The starting design is a minibinder of two helices joined by a loop, and its target is a bacterial class 2 adenylate cyclase. Every structure and binding effect described here is predicted by computation, and none has been measured in a laboratory.

Target sequence: MKEIEIKILGIEKALLEHKIRALGGFKIGGGMMVVRHFDFPDGRLRAKGKLIRVRSIGDEVHEFAYKGPKIKSGKCKVREEIQALVSDPSAVCRVLDAVGMKETFYCEKKRDSWELDGVHIDIDRYPKGIIYAEIEGRSEKIVYGVLEKLKLENIEVSCETAEALFKRKWPKIKLNGLRF

Starting design: SEKEKIIRQLAREYGRQFMVLYYQRRIDRKKAWQTKDKKEKAKYIKAVKRIEEDLKELREEFRRQVKAVL

Co-folded model of the target and the binder:
Amino acid sequence: MKEIEIKILGIEKALLEHKIRALGGFKIGGGMMVVRHFDFPDGRLRAKGKLIRVRSIGDEVHEFAYKGPKIKSGKCKVREEIQALVSDPSAVCRVLDAVGMKETFYCEKKRDSWELDGVHIDIDRYPKGIIYAEIEGRSEKIVYGVLEKLKLENIEVSCETAEALFKRKWPKIKLNGLRF
Amino acid sequence: SEKEKIIRQLAREYGRQFMVLYYQRRIDRKKAWQTKDKKEKAKYIKAVKRIEEDLKELREEFRRQVKAVL
Repeated sequence: MKEIEIKILGIEKALLEHKIRALGGFKIGGGMMVVRHFDFPDGRLRAKGKLIRVRSIGDEVHEFAYKGPKIKSGKCKVREEIQALVSDPSAVCRVLDAVGMKETFYCEKKRDSWELDGVHIDIDRYPKGIIYAEIEGRSEKIVYGVLEKLKLENIEVSCETAEALFKRKWPKIKLNGLRF
Repeated sequence: SEKEKIIRQLAREYGRQFMVLYYQRRIDRKKAWQTKDKKEKAKYIKAVKRIEEDLKELREEFRRQVKAVL
């Protein structure tokens, strides 16, 4: 029904990419990712578990998105996402400013995006050597089926948000403001 | 060589176009996953198929451009 996303900790980039390719997966893109979130000054979207995001991969892929509150679904929580590619992320940010919103979050990471058996696999590398993968697909069965095929060793599966994961695993590193 | 430089430039230019189409397909796939209404879901499935056709055409055009340099 709703998309399912899990995070995989303890991966090595080159090994994971080799395994994806060996199973017939292919790379769909990548680059430096800049992530910005927006809210009103009173924080009303965050208070309702919502967010507005503008993010870019390099100079070519720009995304404007809404994410809704987390809803429990099986083992994980899911969120409604409404998203579109945009040609001019600066103009989108100016529109948000014009209606009274402010940037409340900024983060940089390097993303390499892959596709395998109908799921999306993103390998995210943050400043300070932090790395993990995300596997996203249409159902829990499909996502965990792909994970099983990858035969990864010494990994941890997490359904946490990036913010929660950083608090737990890397509590001395603040995700907001993290840049290269 | 001059031909190798031209081919690498073509690969970069077409690679950027491939990336945009793949990310758009990823978005439309997610919309298809999220939508319960059959009519709306079919709309997104059709959009995904259109992008797959565009990817095929772009791949063929890239091959033609490389062949023209060789």

The binder's first helix lies across the target's β-strands. The binder's Met19, Tyr22, Tyr23 and Ile27 cover a largely nonpolar surface that includes the target's Ile28, Ile57, Val61 and Leu85. Further along, the binder's Arg26 and Lys30 reach a cluster of acidic side chains, and its Trp33 rests near the target's N-terminus.

## Mutant 1: positions 26 and 36

Problem: Do Arg26Glu and Lys36Met weaken the design's predicted binding?

Solution: Yes, by a large margin, so neither is kept. The binder's Arg26 forms salt bridges with the target's Asp122 and Glu136 and a hydrogen bond with its His120. Glutamate loses these and sets a negative charge beside that same Glu136, and the pose shifts. Lys36, in the binder's loop, only grazes the target's Met1, and methionine makes no lasting contact. The charge reversal is the likelier cause, although the edits come together.

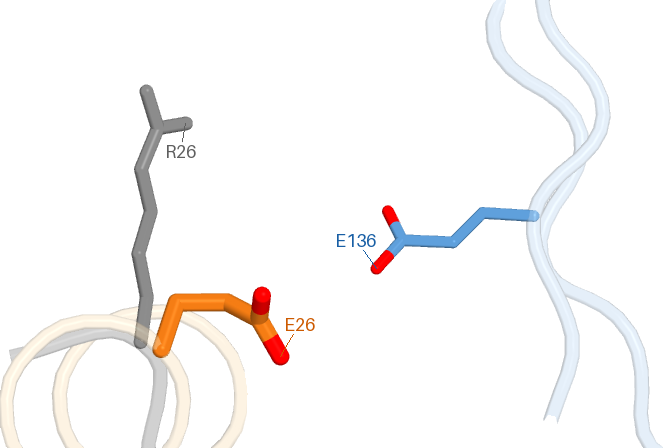
Arg26Glu near the target's Glu136, with the old binder laid onto the new pose; in close-ups the old side chain is gray, the new one orange and target residues blue. These views use one predicted model apiece and draw its polar contacts as dashes; the text counts only contacts that most of the models share.

## Mutant 2: positions 19 and 33

Problem: Are Met19Ser and Trp33Arg expected to make the association less stable?

Solution: Yes, it is predicted to be less stable, and both are dropped. The binder's Met19 lies against the target's Gly29, Glu60 and Val61. Serine trades that coverage for a hydrogen bond to the backbone of the target's Ile28. Trp33 contacts the target's Glu3, His120, Gly137 and Arg138, whereas arginine pairs with Glu3 and leans on Arg138. Both edits remove nonpolar surface, and this mutant cannot apportion the loss.

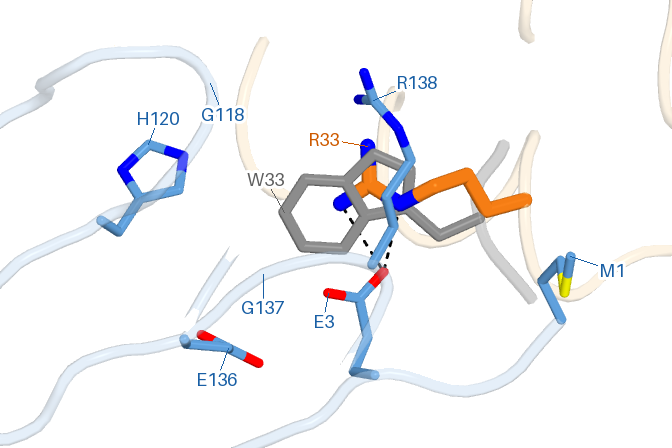
Trp33Arg with target residues including Glu3, His120, Gly137 and Arg138.

## Mutant 3: positions 16 and 26

Problem: Are Arg16Gln and Arg26Asn likely to harm binding?

Solution: Yes, the prediction is worse, so the starting design remains the working design. Glutamine at binder position 16 still touches the target's Glu60 but cannot form a salt bridge. Asparagine at 26, short and neutral, loses hold of the target, and the pose shifts again. Together with the first mutant, this suggests that avoiding repulsion is not enough: the acidic cluster seems to want a long, positive partner.

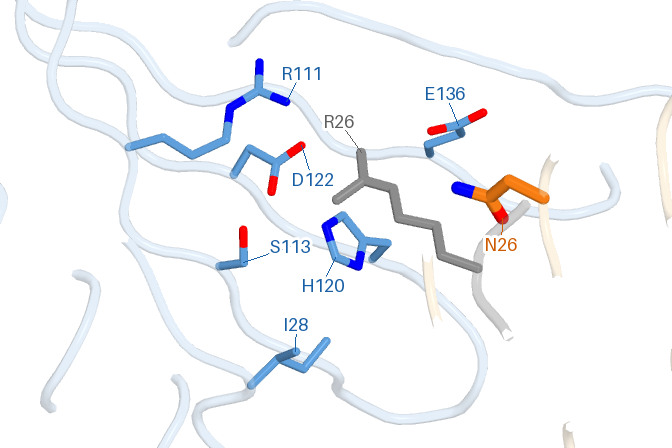
Arg26Asn with target residues including Arg111, His120, Asp122 and Glu136.

## Mutant 4: positions 23 and 36

Problem: Are Tyr23Met and Lys36Trp harmful or helpful to the modelled complex?

Solution: Harmful, and neither is retained. The binder's Tyr23 rests its ring on the target's Ile57 and Val61 and hydrogen-bonds to its Ser113. Methionine keeps only the Val61 contact. Tryptophan in the binder's loop settles against the target's Met1, but a gain at the rim probably cannot repay a loss at the centre.

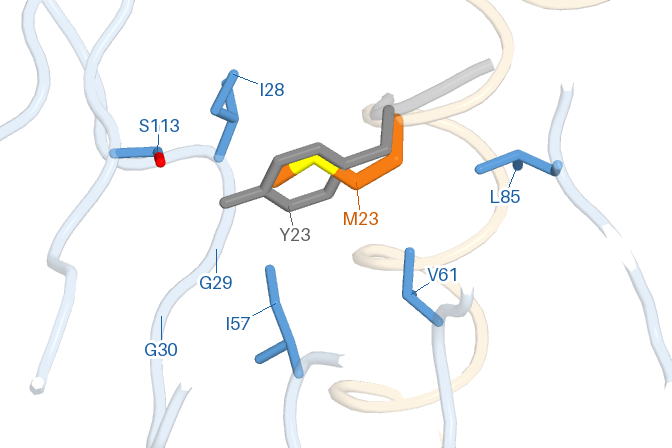
Tyr23Met with target residues including Ile57, Val61 and Ser113.

## Mutant 5: positions 16 and 31

Problem: Compare the mutant carrying Arg16Lys and Lys31His with the working design: which is predicted to bind more tightly?

Solution: The mutant, which becomes the working design with both edits. Lysine at binder position 16 preserves the contact and salt bridge with the target's Glu60. Histidine at 31 keeps the hydrogen bond to the backbone of the target's Gln83 and also lays its ring against that residue. This added packing may outweigh the contacts that the binder's Met19 and Ile27 give up, but neither edit is tested alone.

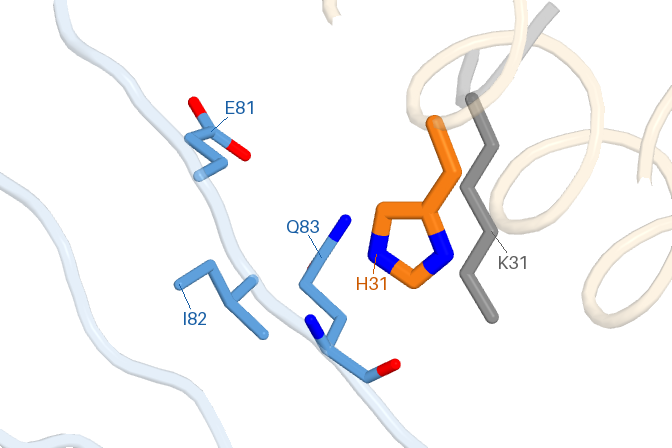
Lys31His beside the target's Glu81, Ile82 and Gln83.

## Mutant 6: positions 33 and 62

Problem: Relative to the working design, would Trp33Arg and Phe62Tyr be expected to raise or lower binding?

Solution: Raise it, most likely, and both are carried forward. Arginine at binder position 33 rests on the target's Met1, leaving tryptophan's site by Glu3, Gly137 and Arg138. On the second helix, Phe62 has no regular partner, whereas tyrosine meets the target's Phe26, as the binder's Phe18 now does too. The binder's Tyr23 moves its hydrogen bond from the target's Ser113 to Arg111, and Arg29 and Lys30 of the binder each lose a salt bridge.

The aromatic grouping is a plausible source of the gain, though the credit belongs to the pair. Since Trp33Arg is tolerated here, suspicion for the second mutant's decline moves toward Met19Ser.

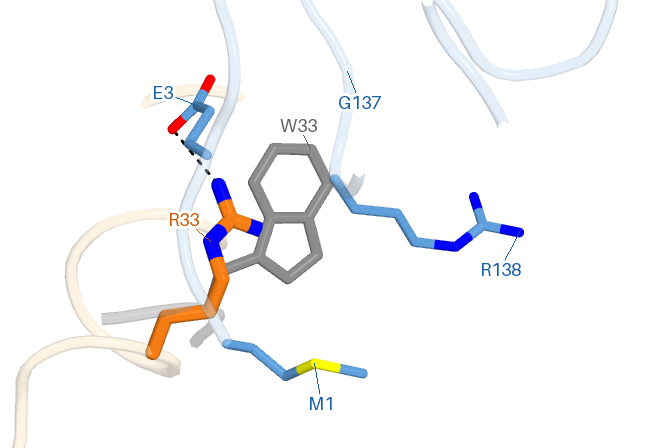
Trp33Arg with the target's Met1, Glu3, Gly137 and Arg138.

## Mutant 7: positions 15 and 59

Problem: Do Gly15Leu and Arg59Lys make this a weaker binder in the prediction?

Solution: Yes, weaker, and both are set aside. The binder's Gly15 just brushes the target's Ile28, and leucine gains no contact despite its size. Arg59, on the second helix, lies against the target's Phe26 and pairs with its Glu115, while lysine here does neither. The binder's Met19 also slips off the target's Ile28 and Ile57. Added bulk at 15 may disturb how the helices sit, or lysine may be at fault.

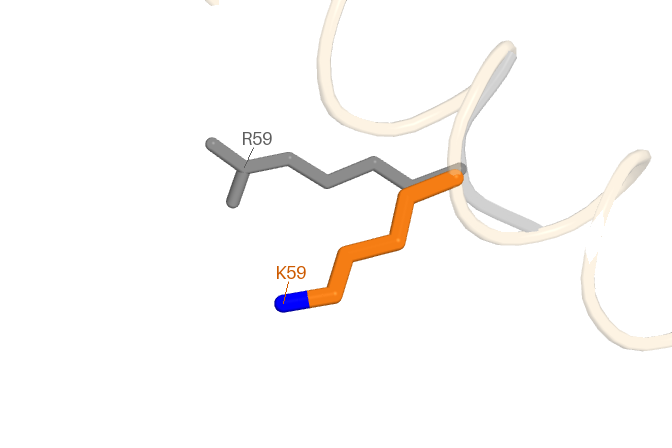
Arg59Lys with the old binder laid onto the new pose and no target residue close enough to draw.

## Mutant 8: positions 8 and 60

Problem: Do the binder edits Arg8Lys and Glu60Ala destabilize the computed association?

Solution: No, predicted stability is about the same, and the working design stands. Neither position engages the target before or after. Lysine conserves the charge and alanine suits a helix, so little is likely to be disturbed.

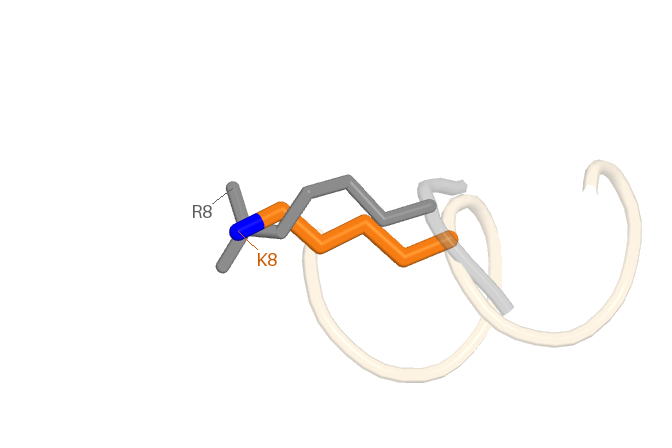
Arg8Lys, with no target residue near enough to draw.

## Mutant 9: positions 63 and 67

Problem: Are Arg63Glu and Lys67Ala likely to be harmful to binding?

Solution: No, they are predicted to be neutral, and they are not adopted. Both sit late in the binder's second helix and stay clear of the target. Arg63Glu is the same charge reversal as Arg26Glu, which suggests that a charge matters mainly through its neighbours.

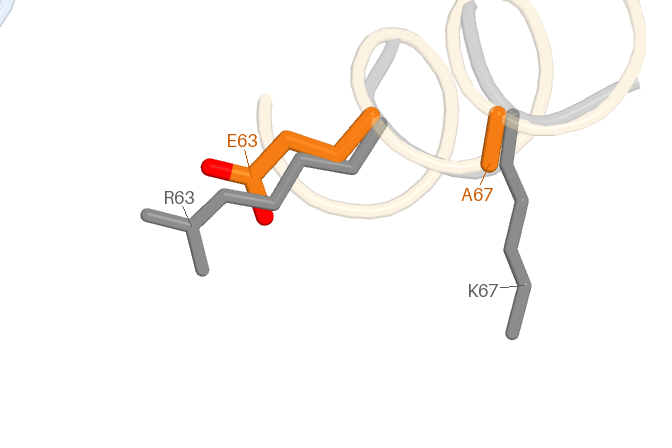
Arg63Glu and Lys67Ala, with no target residue in drawing range.

## Mutant 10: positions 8 and 63

Problem: Do Arg8Lys and Arg63Glu together harm or help the predicted complex?

Solution: Neither; they are roughly neutral, and the working design is unchanged. Both binder side chains again remain out of contact with the target. This new pairing makes it less likely that opposing effects were cancelling in the previous two mutants.

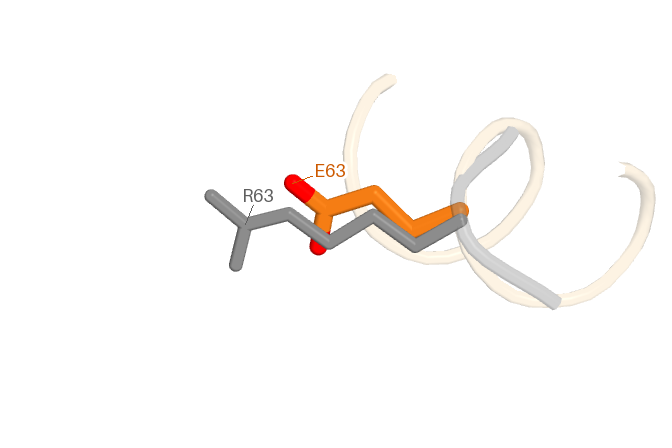
Arg63Glu, with no target residue close enough to show.

## Mutant 11: positions 19 and 20

Problem: Set the mutant carrying Met19Glu and Val20Ile beside the working design: which is expected to bind more tightly?

Solution: The working design, so both edits are discarded. The binder's Met19 covers the target's Ile28, Gly29 and Ile57. Glutamate contacts the target's Gly29 and Val61 and hydrogen-bonds to its Gly30 backbone, but abandons both isoleucines. Isoleucine at 20 only skims the target's Glu60, on which valine rests, and the binder's Phe18 leaves the target's Phe26 and Ile28. As with serine, a backbone hydrogen bond from position 19 seems a poor exchange for nonpolar packing, though Val20Ile may contribute.

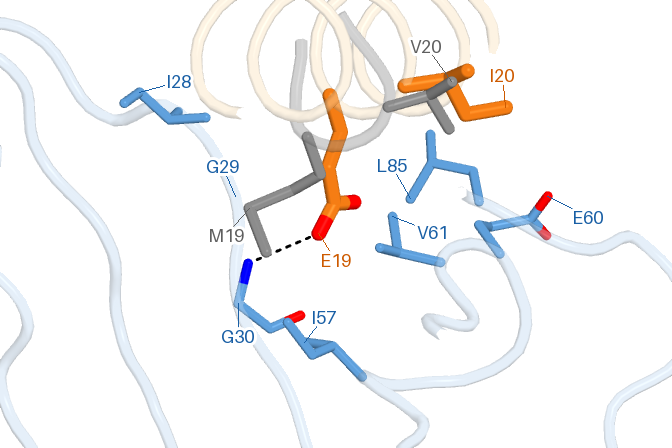
Met19Glu and Val20Ile with target residues including Ile28, Gly30, Ile57 and Glu60.

## Mutant 12: positions 37 and 52

Problem: Would Asp37Ser and Glu52Ser be expected to raise or lower binding?

Solution: Neither; predicted binding stays about level, and the edits are left behind. These positions, in the binder's loop and second helix, lie off the interface with either side chain. The binder's Arg26 loses its hydrogen bond to the target's His120 at no evident cost, hinting that its salt bridges matter more.

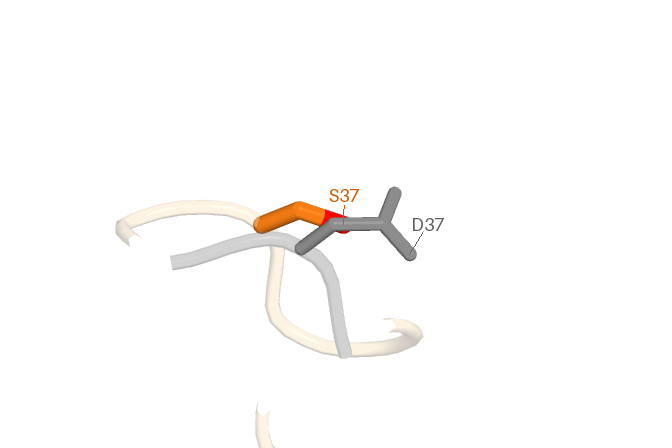
Asp37Ser, with no target residue near enough to appear.

## Mutant 13: positions 33 and 59

Problem: Do Arg33His and Arg59Lys weaken modelled binding?

Solution: No, it is essentially unchanged, and the working design keeps both arginines. Histidine at binder position 33 replaces packing against the target's Met1 with a hydrogen bond to its backbone and contact with the target's Lys2. Lysine at 59 this time preserves the contacts with the target's Phe26 and Glu115. Lysine can apparently serve here, which points to Gly15Leu as the likelier problem in the seventh mutant.

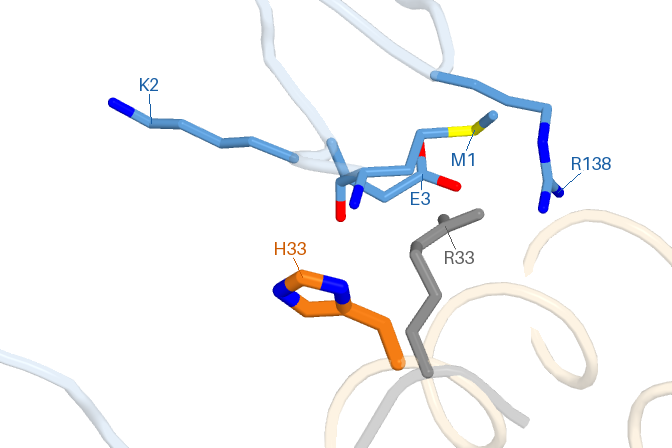
Arg33His with the target's Met1, Lys2, Glu3 and Arg138.

## Mutant 14: positions 16 and 27

Problem: Do Lys16Arg and Ile27Glu make the association less stable in the model?

Solution: Yes, far less stable, and neither goes forward. Arginine restores the binder's original residue at 16 and still touches the target's Glu60, so it is an unlikely cause of so large a drop. The binder's Ile27 fits against the target's Gln83, Ala84 and Leu85. Glutamate keeps the Ala84 contact and hydrogen-bonds to the Leu85 backbone, but loses the other packing. Partly burying a charge there, not far from the target's Glu63, is probably costly.

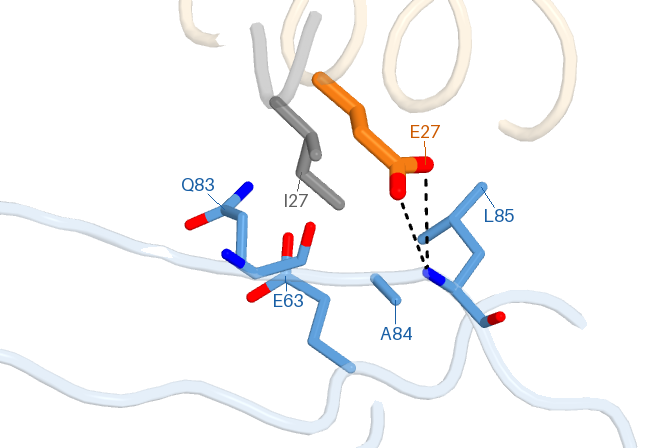
Ile27Glu with the target's Glu63, Gln83, Ala84 and Leu85.

## Mutant 15: positions 23 and 33

Problem: Are Tyr23Leu and Arg33Ala likely to harm binding?

Solution: Yes, they are predicted to do harm, and both are dropped. Leucine at binder position 23 retains only the target's Val61, losing Ile57 and the hydrogen bond to Arg111. Alanine at 33 hardly reaches the target's Met1 and Lys2 and may share the blame. Still, leucine repeats methionine's pattern, suggesting that the site needs tyrosine's ring and hydroxyl rather than just any nonpolar side chain.

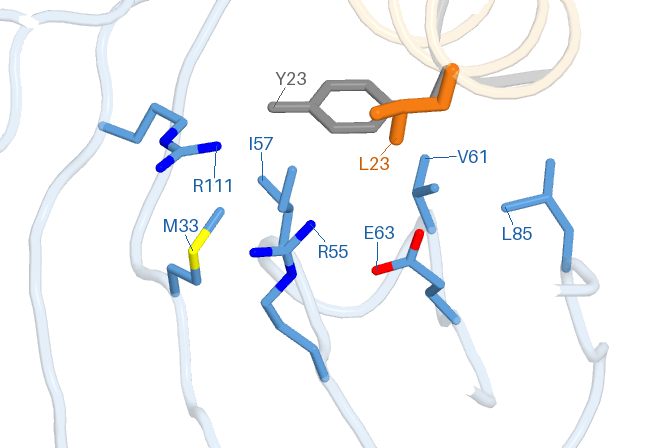
Tyr23Leu with target residues including Ile57, Val61 and Arg111.

## The final design

The best design overall is the sixth mutant, carrying Arg16Lys, Lys31His, Trp33Arg and Phe62Tyr. It is predicted to bind better than the start, and its interface is modelled with confidence.

Final design: SEKEKIIRQLAREYGKQFMVLYYQRRIDRKHARQTKDKKEKAKYIKAVKRIEEDLKELREEYRRQVKAVL

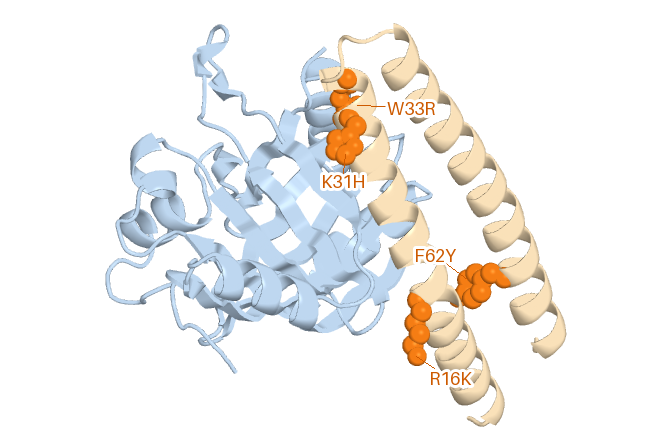
The whole final complex, with the target pale blue, the binder pale orange and the side chains that differ from the start as orange spheres.

## What this target wants

Because the edits come in pairs, preferences at single positions are inferences. The predictions favor a helix with a nonpolar centre: methionine at binder position 19 over the target's Ile28 and Ile57, tyrosine at 23 over its Ile57 and Val61 with a polar partner for the hydroxyl, and isoleucine at 27 against its Gln83 to Leu85. Beside these, they favor arginine at 26 facing the target's Asp122 and Glu136, supported by the binder's Lys30.

Around that core, the favored design has Lys16 by the target's Glu60, His31 on its Gln83, and Phe18 and Tyr62 on its Phe26. Binder position 59 appears to accept arginine or lysine near the target's Glu115, and 33 accepts arginine or histidine. Edits at binder positions 8, 37, 52, 60, 63 and 67 make little predicted difference.

The predictions disfavor acidic side chains at binder positions 26 and 27, a short neutral one at 26, polar ones at 19, aliphatic substitutes for Tyr23 and, probably, added bulk at 15.